The site on NspV, a type II restriction enzyme from Nostoc sp., posed a problem of mixed chemistry. Its helices set aromatic and aliphatic side chains among charged ones, next to a loop bearing prolines and leucines. An antibody Fv had to cover the nonpolar surface without depriving the neighbouring polar groups of water or a partner.

Target sequence: TILTIEALRTEAAIFSAAESIHPEPLLYGVTDGKAVGTYIEQKFRLYLKEHYEFVQGNSASGIDFPGLLVDVKVTSIRQPQSSCPFKSARQKIFGLGYSLLIFVYDKIDNSTNRTATLNILHTIYVSAERTADFQMTRGIRNILANEGNKDDLIAFMSDRNLPVDEIEAGNVADEILRNPPMQGFLTISNALQWRLQYGRVIERAGQEDGILTVYRNNP

Starting Fv: VH: QVQLVESGGGVVQPGRSLRLSCTASGFTFSDYAMHWVRQAPAKGLEWVAVIWYDGSNKYYADSVKGRFTFSRDNSQDTLYLQLNSLRPEDTAVYYCARHPLFSGSKYGAFDIWGQGTMVTVSS VL: AIRMTQSPSSFSASTGDRVTITCRASQDISSYVAWYQQKSGKAPKFLIYAASTLQSGVPSRFSGSGSGTDFTLTINSLQSEDFATYYCQQYYSTPYTFGQGTRVEIT

Modelled complex:
Amino acid sequence: TILTIEALRTEAAIFSAAESIHPEPLLYGVTDGKAVGTYIEQKFRLYLKEHYEFVQGNSASGIDFPGLLVDVKVTSIRQPQSSCPFKSARQKIFGLGYSLLIFVYDKIDNSTNRTATLNILHTIYVSAERTADFQMTRGIRNILANEGNKDDLIAFMSDRNLPVDEIEAGNVADEILRNPPMQGFLTISNALQWRLQYGRVIERAGQEDGILTVYRNNP
Amino acid sequence: QVQLVESGGGVVQPGRSLRLSCTASGFTFSDYAMHWVRQAPAKGLEWVAVIWYDGSNKYYADSVKGRFTFSRDNSQDTLYLQLNSLRPEDTAVYYCARHPLFSGSKYGAFDIWGQGTMVTVSS
Amino acid sequence: AIRMTQSPSSFSASTGDRVTITCRASQDISSYVAWYQQKSGKAPKFLIYAASTLQSGVPSRFSGSGSGTDFTLTINSLQSEDFATYYCQQYYSTPYTFGQGTRVEIT
């Protein structure tokens, strides 16, 4: 069966429920969030391979499901964030260029039994156009709502230290005027890579178009 | 055809070292956690160690912790078990075994085993 | 570590008999039990996982049951090729542990 985004979301919910009650002795004592994330991403991909056909991601493609333009992120409820490769400053305005499927866990180790449970509290699908930065898109949308011009947009991008030169800033401002961005819901900050923070999408899941609750453990 | 083949066993004196290998074929090796399980002559099975699919985390039985080191080379589809400071009670057939990750109920069960390699520790 | 205790340690049975092997865990391990068959000089063969689910290719005369601490393997009409030693294994937590084995002899 060819994997679709609808099927991906359905299977992610089933996977989340099963994972939340399944003991994970191989995760016992693992404190590295990247290691936990990679472990669960691998497990989810193998779970799908039993019944679905899809293009698999690799380090060259940079995302887990390149045929669907979806990347999987696995993060702790205690500090819900992850990294992704920087490709363009435009990503803060127009989105990452792909959708996110986010598993948010709370990991509980049991030292007596030497096992762990990785309780999935939320699973959230964020469509590509909602993956832009909240503050950047809010500011831009306010400028447009107040009939701001190209120079106003360039000044705003400069004031927020968007990493673009004058020529690119002008091109981006023209693009904004032709195709106003949607409100984004990530917090995206600069580092060696993009740092994506998911607190807002966790809060707003099910309340915004393009930010879907796939699974939620006990309200 | 899914296969695991162990090698490197032999007869050694106490205190010496051996390096066991396990070569995989017929499946995507880097998708699986892998284990070593041993069986002393005329005795039952004893779990020895596990290594994650990427080699990043490892767990050892208390009886071998600090003496044995588990590693893998995913470019060669090969596991290694370094057996140091060997003792007579380490005498056993050593099996490598595959840990399927994608069926939660199967998780931790050993679905594919190698033929084993014999390690004899005697003076 | 979770101790797995098998009984009996050995016994003889005739072709066609119903054979039951029990395995008791030292704590609640839900259904995270596997069963293996091992013939002399060979590696263990995977039979059952999740206490009761047969691995593909295992004859239907084999069945497993149990949850919590008490588990059974049943061979429902013993065949000559079923002569072997059988092991239960818990995979609820590390260290993974096996029962001591049950040797089934056919007379």
């Amino acid at each position: 069966t060819i994997l679709t985004i609808e099927a991906l979301r359905t299977e992610a919910a089933i996977f989340s429920a099963a994972e939340s009650i399944h003991p994970e002795p191989l995760l016992y004592g693992v404190t590295d969030g990247k290691a936990v994330g990679t472990y669960i991403e691998q497990k989810f991909r193998l779970y799908l391979k039993e019944h679905y056909e899809f293009v698999q991601g690799n380090s060259a493609s940079g995302i887990d499901f390149p045929g669907l333009l979806v990347d999987v992120k696995v993060t702790s409820i205690r500090q819900p964030q992850s990294s992704c490769p920087f490709k363009s400053a435009r990503q803060k305005i127009f989105g990452l260029g792909y959708s996110l499927l986010i598993f948010v866990y709370d990991k509980i180790d049991n030292s007596t039994n030497r096992t762990a449970t990785l309780n999935i509290l939320h699973t959230i699908y964020v469509s590509a156009e909602r993956t832009a930065d909240f503050q950047m898109t809010r500011g831009i949308r306010n400028i447009l709502a107040n009939e701001g011009n190209k120079d106003d947009l360039i000044a705003f991008m400069s004031d927020r230290n968007l990493p673009v030169d004058e020529i690119e800033a002008g091109n981006v401002a023209d693009e904004i005027l032709r195709n106003p961005p949607m409100q984004g819901f990530l917090t995206i900050s600069n580092a060696l890579q993009w740092r994506l923070q998911y607190g807002r999408v966790i809060e707003r899941a099910g309340q915004e178009d393009g930010i879907l609750t796939v699974y939620r453990n006990n309200p | 055809q899914v296969q695991l083949v162990e090698s490197g066993g032999g007869v050694v004196q106490p205190g010496r070292s051996l390096r066991l290998s396990c070569t995989a074929s017929g499946f995507t090796f880097s998708d699986y956690a892998m284990h070593w399980v041993r069986q002393a002559p005329a005795k039952g099975l004893e779990w020895v160690a596990v290594i994650w699919y990427d080699g990043s985390n490892k767990y050892y039985a208390d009886s071998v912790k600090g003496r044995f080191t588990f590693s893998r080379d995913n470019s060669q589809d090969t596991l290694y078990l370094q057996l140091n400071s060997l003792r007579p009670e380490d005498t056993a057939v050593y099996y490598c075994a595959r840990h399927p990750l994608f069926s939660g109920s199967k998780y931790g069960a050993f679905d594919i085993w190698g033929q084993g390699t014999m390690v004899t520790v005697s003076s | 570590a979770i101790r797995m205790t098998q009984s009996p340690s050995s016994f003889s049975a005739s072709t066609g008999d119903r054979v039951t092997i029990t395995c008791r865990a030292s704590q609640d391990i839900s259904s995270y039990v596997a069963w293996y068959q091992q013939k002399s000089g060979k590696a263990p063969k995977f039979l059952i996982y999740a206490a009761s689910t047969l691995q593909s290719g295992v004859p239907s005369r084999f069945s497993g049951s149990g949850s919590g601490t008490d588990f059974t393997l049943t061979i429902n009409s013993l065949q000559s090729e079923d002569f072997a030693t059988y092991y239960c294994q818990q995979y609820y937590s590390t260290p993974y542990t096996f029962g001591q084995g049950t040797r089934v002899e056919i007379t």

All structures and binding effects described here were predicted by computation, and none was measured. Numbering runs sequentially along each chain, and heavy and light denote the binder's chains.

In the starting model, the first working design, heavy CDR2 lay against target Leu26 and Tyr39, heavy CDR3 reached target Leu46 and Glu50, and light CDR3 met the target's Pro23, Pro25 and Asn113 to Thr115.

## Step 1: heavy 101 and 102

With heavy Leu101Ile + Phe102Tyr, predicted binding was essentially unaffected, and the pair was set aside. Both new side chains still touched target Leu46, and the tyrosine also met Glu50, as the phenylalanine had. Elsewhere, heavy Tyr59 exchanged target Leu26 and Tyr28 for Arg114, which also came near the like charge of heavy Lys65.

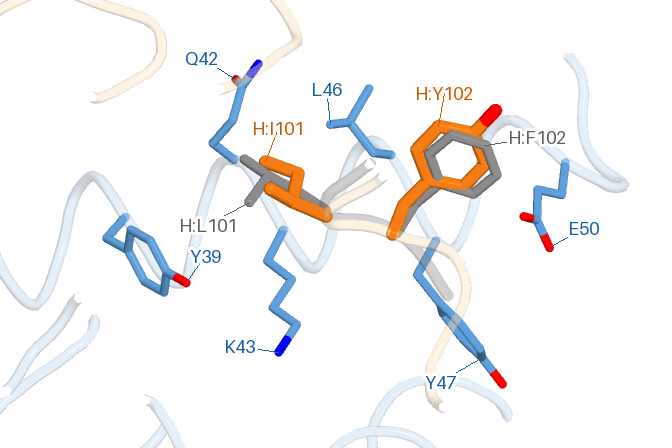
Heavy Leu101Ile + Phe102Tyr near target Leu46 and Glu50, with old side chains gray, new ones orange and target residues blue. The close-ups each come from a single predicted structure, whose polar contacts are dashed; the text follows the consensus of the predictions, so the two can differ.

## Step 2: light 32

For the modelled complex, light Tyr32Ile was a strongly affinity-reducing change and was discarded. The CDR1 tyrosine had rested on target His22 and Pro23, whereas the mutant could not be placed reliably. A shorter, branched side chain probably could not replace a flat face against those rings.

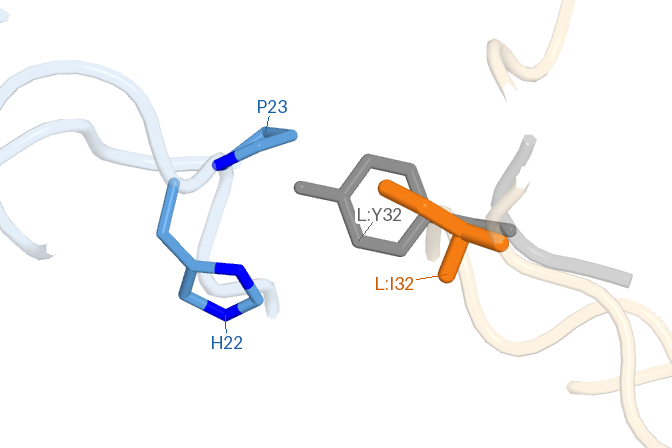
Light Tyr32Ile beside target His22 and Pro23.

## Step 3: heavy 33, 52 and 102

Carrying heavy Ala33Tyr + Trp52Ser + Phe102Tyr, the binder was predicted to bind far less readily and was dropped. No dependable complex emerged. Heavy Ala33 had only grazed target Leu26, but heavy Trp52 had spanned target Leu26, Leu27, Val30, Ala35 and Tyr39. Losing that indole was a plausible cause, though not an isolated one.

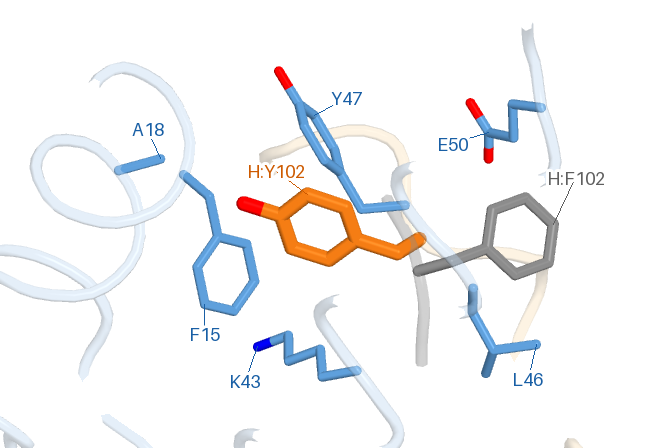
Heavy Phe102Tyr near target Leu46, Tyr47 and Glu50.

## Step 4: heavy 102

The computed verdict on heavy Phe102Trp was beneficial, and it entered the working design. Phenylalanine had touched target Leu46 and Glu50. Tryptophan left Leu46, kept Glu50 and reached Phe15, Ala18, Lys43 and Tyr47, suggesting that the larger ring profited from bridging two helices.

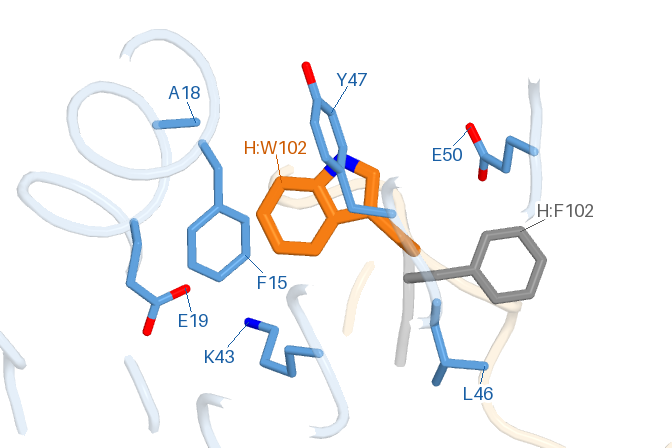
Heavy Phe102Trp among target Phe15, Ala18, Lys43 and Tyr47.

## Step 5: heavy 56 and 102

The heavy Ser56Asp + Trp102Tyr form was predicted to grip far less tightly and was rejected. It added a charge at a CDR2 position with no lasting target contact and removed the bridging indole. Without a trustworthy bound structure, the loss could not be apportioned.

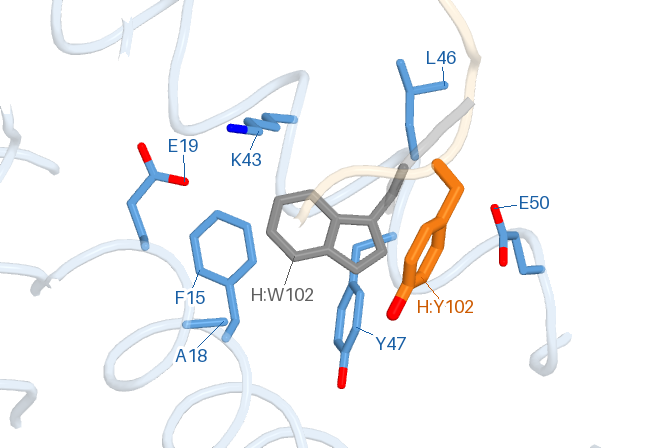
Heavy Trp102Tyr near target Phe15, Ala18 and Tyr47.

## Step 6: heavy 52 and 102

Following heavy Trp52Phe + Trp102Tyr, predicted affinity fell sharply, so the working design kept both tryptophans. The mutant found no convincing placement. Smaller rings may have covered too little around target Leu27 and Tyr47, and phenylalanine could not have kept the hydrogen bond from heavy Trp52 to the target's Leu26 backbone.

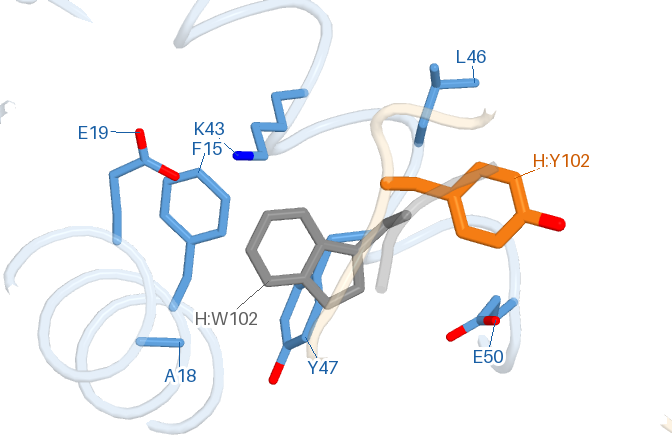
Heavy Trp102Tyr with target Lys43, Tyr47 and Glu50.

## Step 7: heavy 101 and 102

With heavy Leu101Met + Trp102Tyr, predicted binding suffered slightly, and neither was retained. Methionine added target Tyr39 to the existing Leu46 contact, while tyrosine touched only Lys43 and Leu46. The mild loss hinted that the CDR2 mutations had contributed to the large losses in steps 5 and 6.

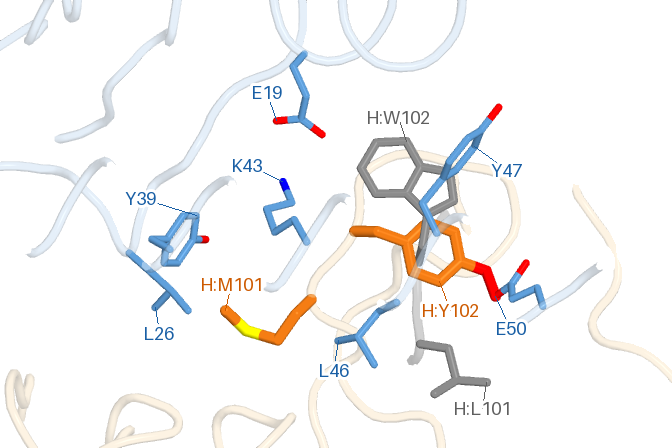
Heavy Leu101Met + Trp102Tyr near target Tyr39, Lys43 and Leu46.

## Step 8: heavy 102 and light 96

In the modelled complex, heavy Trp102Tyr + light Tyr96Trp slightly enhanced affinity, and both were carried forward. Heavy Tyr102 withdrew to target Leu46 and Glu50. In light CDR3, the new indole extended coverage from target Pro25 to Leu26, and light Thr94 also met Pro25. Better burial of this loop may have offset the contacts lost on the helices.

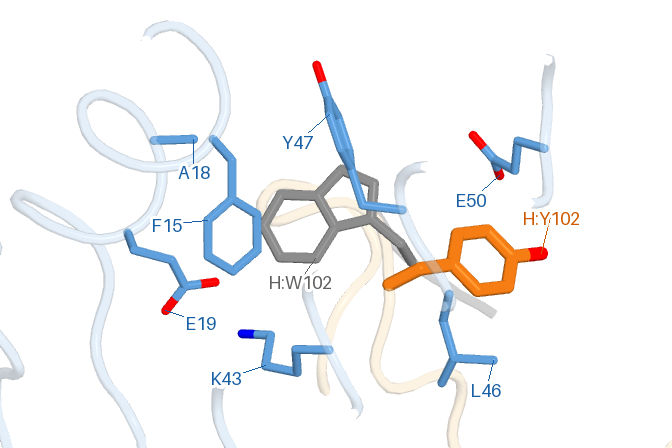
Heavy Trp102Tyr beside target Phe15, Leu46 and Glu50.

## Step 9: light 50 and 96

Given light Ala50Trp + Trp96Tyr, the binder was expected to bind far less readily, and the working design stood. The CDR2 alanine had made no persistent target contact, while light Trp96 had covered target Pro25 and Leu26. Added bulk may have crowded nearby loops, but the new placement was too uncertain to tell.

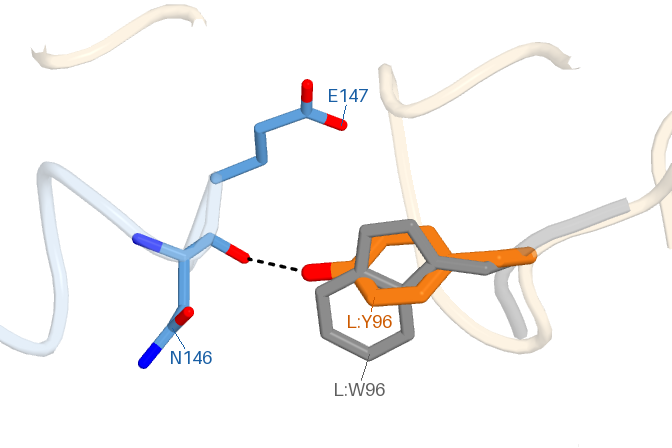
Light Trp96Tyr near target Asn146 and Glu147, with the old binder laid onto the new pose.

## Step 10: heavy 108 and light 96

Heavy Gly108Pro + light Trp96Tyr was computed to be severely detrimental and was abandoned. The glycine had no stable target contact, and the mutant gave no reliable complex. Proline restricts the backbone and might have distorted heavy CDR3, compounding any loss from the smaller ring by target Leu26.

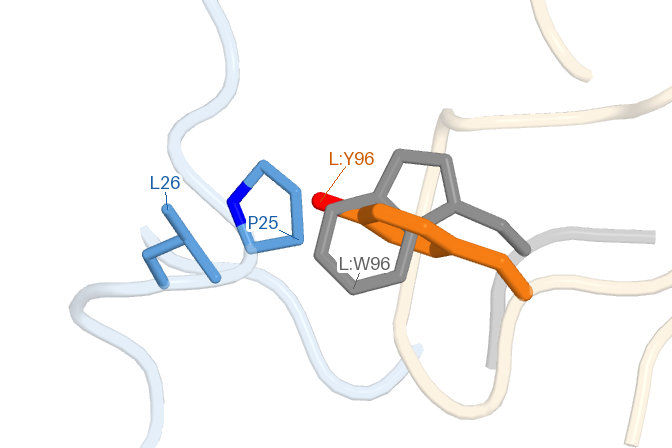
Light Trp96Tyr beside target Pro25 and Leu26.

## Step 11: heavy 107 and light 96

The heavy Tyr107Trp + light Trp96Tyr form was predicted to grip about as tightly and was not adopted. Heavy Tyr107 had touched target His22, Glu24 and Lys43 and hydrogen-bonded to Glu24 and Tyr39. Tryptophan instead lay on His22 and Pro23, while light Tyr96 kept only target Pro25. Ring packing apparently compensated for the lost bonds.

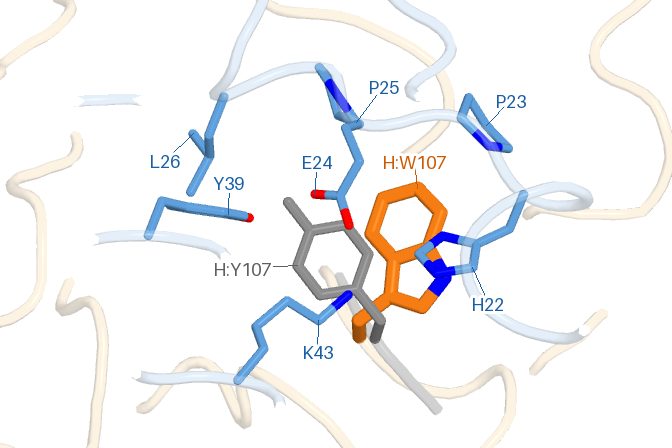
Heavy Tyr107Trp among target His22, Pro23, Glu24 and Tyr39.

## Step 12: heavy 107 and light 96

After heavy Tyr107Phe + light Trp96Tyr, predicted affinity decreased relative to the working design, which was kept. Phenylalanine held no consistent target contact, and light Tyr96 again missed target Leu26. Only heavy 107 differed from step 11, suggesting that this position benefited from either a polar group or a larger ring.

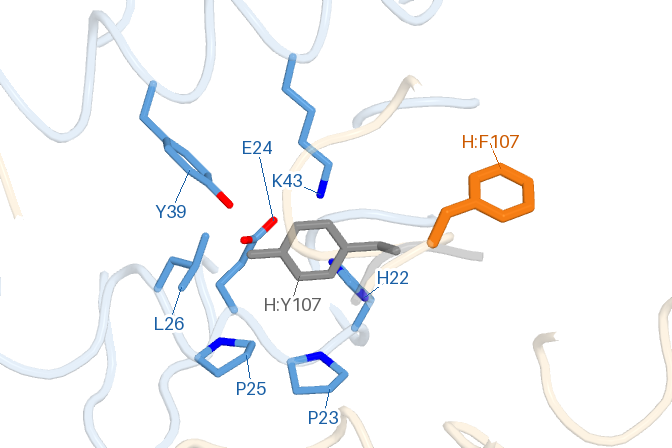
Heavy Tyr107Phe near target His22, Glu24 and Tyr39.

## Step 13: heavy 33 and 57, light 30 and 96

With heavy Ala33Phe + heavy Asn57Ile + light Ser30Arg + light Trp96Phe, predicted binding improved, and all four joined the working design. Three largely idle positions found partners. Heavy Phe33 covered target Leu26 and Tyr39, heavy Ile57 met target Val30, and light Arg30 hydrogen-bonded to the target's Ile21 backbone. Light Phe96 preserved contact with target Pro25 and Leu26, while heavy Trp52 ceded target Leu26 and Val30. Wider nonpolar coverage probably helped, but no single mutation could be credited.

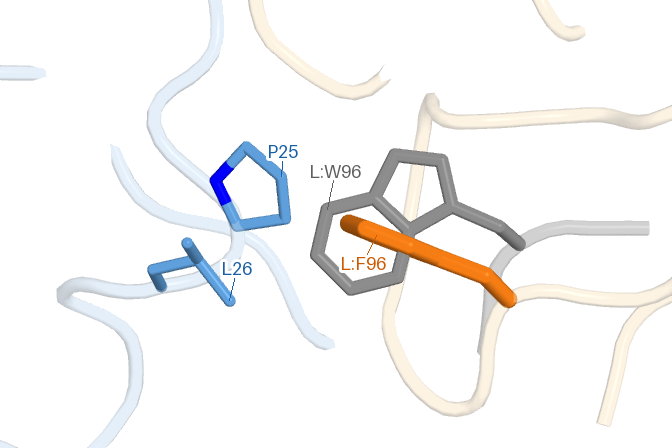
Light Trp96Phe against target Pro25 and Leu26.

## Step 14: heavy 103

Bearing heavy Ser103Leu, the binder was predicted to bind slightly more readily, and the mutation was kept. Serine had merely brushed target Phe15, Lys43 and Tyr47. Leucine settled against Phe15, Ala18 and Tyr47, a largely nonpolar patch that presumably suited its hydrocarbon side chain and had earlier accommodated heavy Trp102.

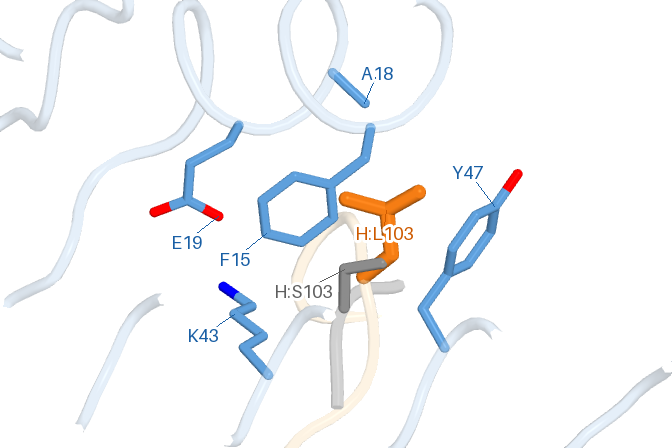
Heavy Ser103Leu among target Phe15, Ala18 and Tyr47.

## Step 15: heavy 52, light 32 and 94

Heavy Trp52Leu + light Tyr32Trp + light Thr94Val reduced modelled affinity and was rejected. Heavy Leu52 kept target Tyr39 but lost Leu27. Light Trp32 stayed on target Pro23 without the tyrosine's hydrogen bond to His22. Light Val94 retained both the packing against target Pro25 and the backbone hydrogen bond to Arg114, making the other two mutations likelier causes.

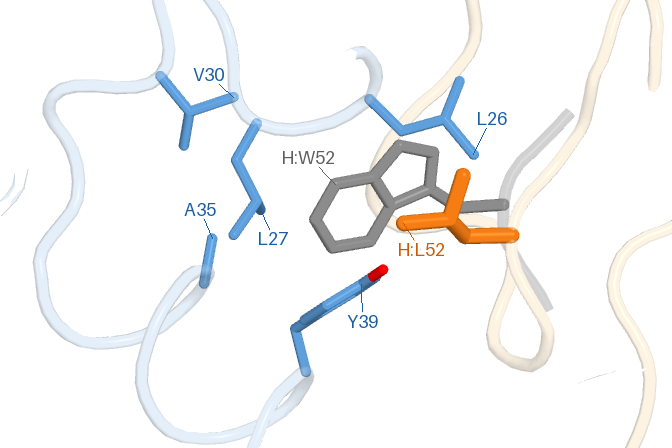
Heavy Trp52Leu near target Leu27, Ala35 and Tyr39.

## Step 16: heavy 102, 103 and 105

The computed verdict on heavy Tyr102Arg + Leu103Met + Ser105Trp was beneficial, and the trio was adopted. Arginine turned simple packing against target Glu50 into a salt bridge. Methionine kept the leucine's partners and added target Glu19, which also hydrogen-bonded to the backbone of heavy Gly104. Tryptophan reached target His22 from a previously unengaged position. Charge pairing and broader packing could both have contributed.

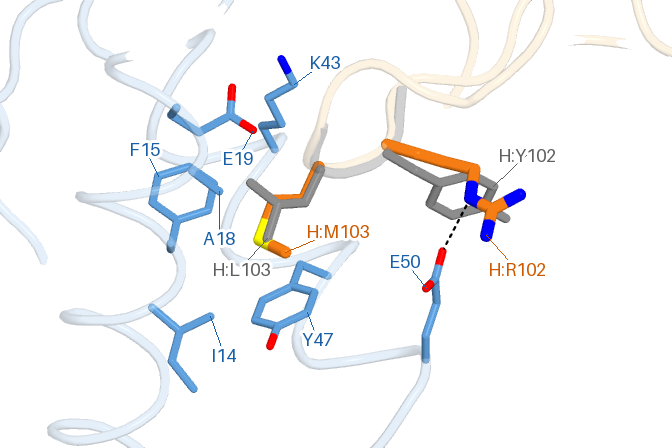
Heavy Tyr102Arg + Leu103Met with target Phe15, Glu19, Tyr47 and Glu50.

## Step 17: heavy 52

The heavy Trp52Tyr form was predicted to grip far less tightly, so tryptophan stayed. The indole had touched target Leu27, Ala35 and Tyr39. Tyrosine engaged only Leu26 and Leu27, with a hydrogen bond to the Leu26 backbone, and heavy Tyr53 and heavy Leu101 also lost target Tyr39. This lone mutation suggested that the indole supported a whole cluster of contacts on that helix.

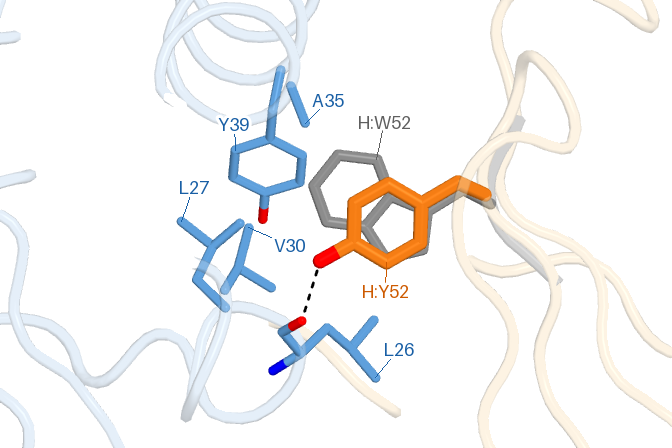
Heavy Trp52Tyr among target Leu26, Leu27, Ala35 and Tyr39.

## The resulting design

The best design was that of step 16, with a confidently modelled interface and far better predicted binding than the start.

Final Fv: VH: QVQLVESGGGVVQPGRSLRLSCTASGFTFSDYFMHWVRQAPAKGLEWVAVIWYDGSIKYYADSVKGRFTFSRDNSQDTLYLQLNSLRPEDTAVYYCARHPLRMGWKYGAFDIWGQGTMVTVSS VL: AIRMTQSPSSFSASTGDRVTITCRASQDIRSYVAWYQQKSGKAPKFLIYAASTLQSGVPSRFSGSGSGTDFTLTINSLQSEDFATYYCQQYYSTPFTFGQGTRVEIT

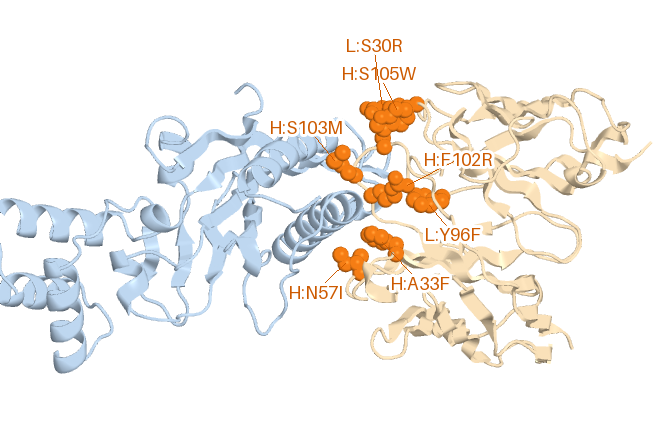
The final complex, with the target pale blue, the binder pale orange and side chains that differ from the start as orange spheres.

## What the predictions favored

The predictions favored a nonpolar core over target Leu26, Leu27, Val30 and Tyr39, built from heavy Trp52 with heavy Phe33, Tyr53, Ile57, Tyr59 and Leu101. The target's Pro23 and Pro25 were met by rings, namely light Tyr32, light Tyr92 and phenylalanine or tryptophan at light 96. Light CDR3 also supplied backbone-mediated hydrogen bonds to target Asn113 and Arg114.

On the helices, the patch formed by target Phe15, Ala18 and Tyr47 rewarded a sizeable hydrophobic side chain from heavy 102 or 103. Complementary charges bordered it, with heavy Arg102 facing target Glu50 and heavy Asp31 facing target Arg45 and Lys49, although their individual worth was not tested.

The clearest changes to avoid were shrinking heavy Trp52, which lowered predicted binding in every variant tried, and replacing light Tyr32 with isoleucine. Phenylalanine at heavy 107 was also disfavored. Aspartate at heavy 56, proline at heavy 108 and tryptophan at light 50 remained suspect, each having appeared only alongside another mutation in a design with much weaker predicted binding.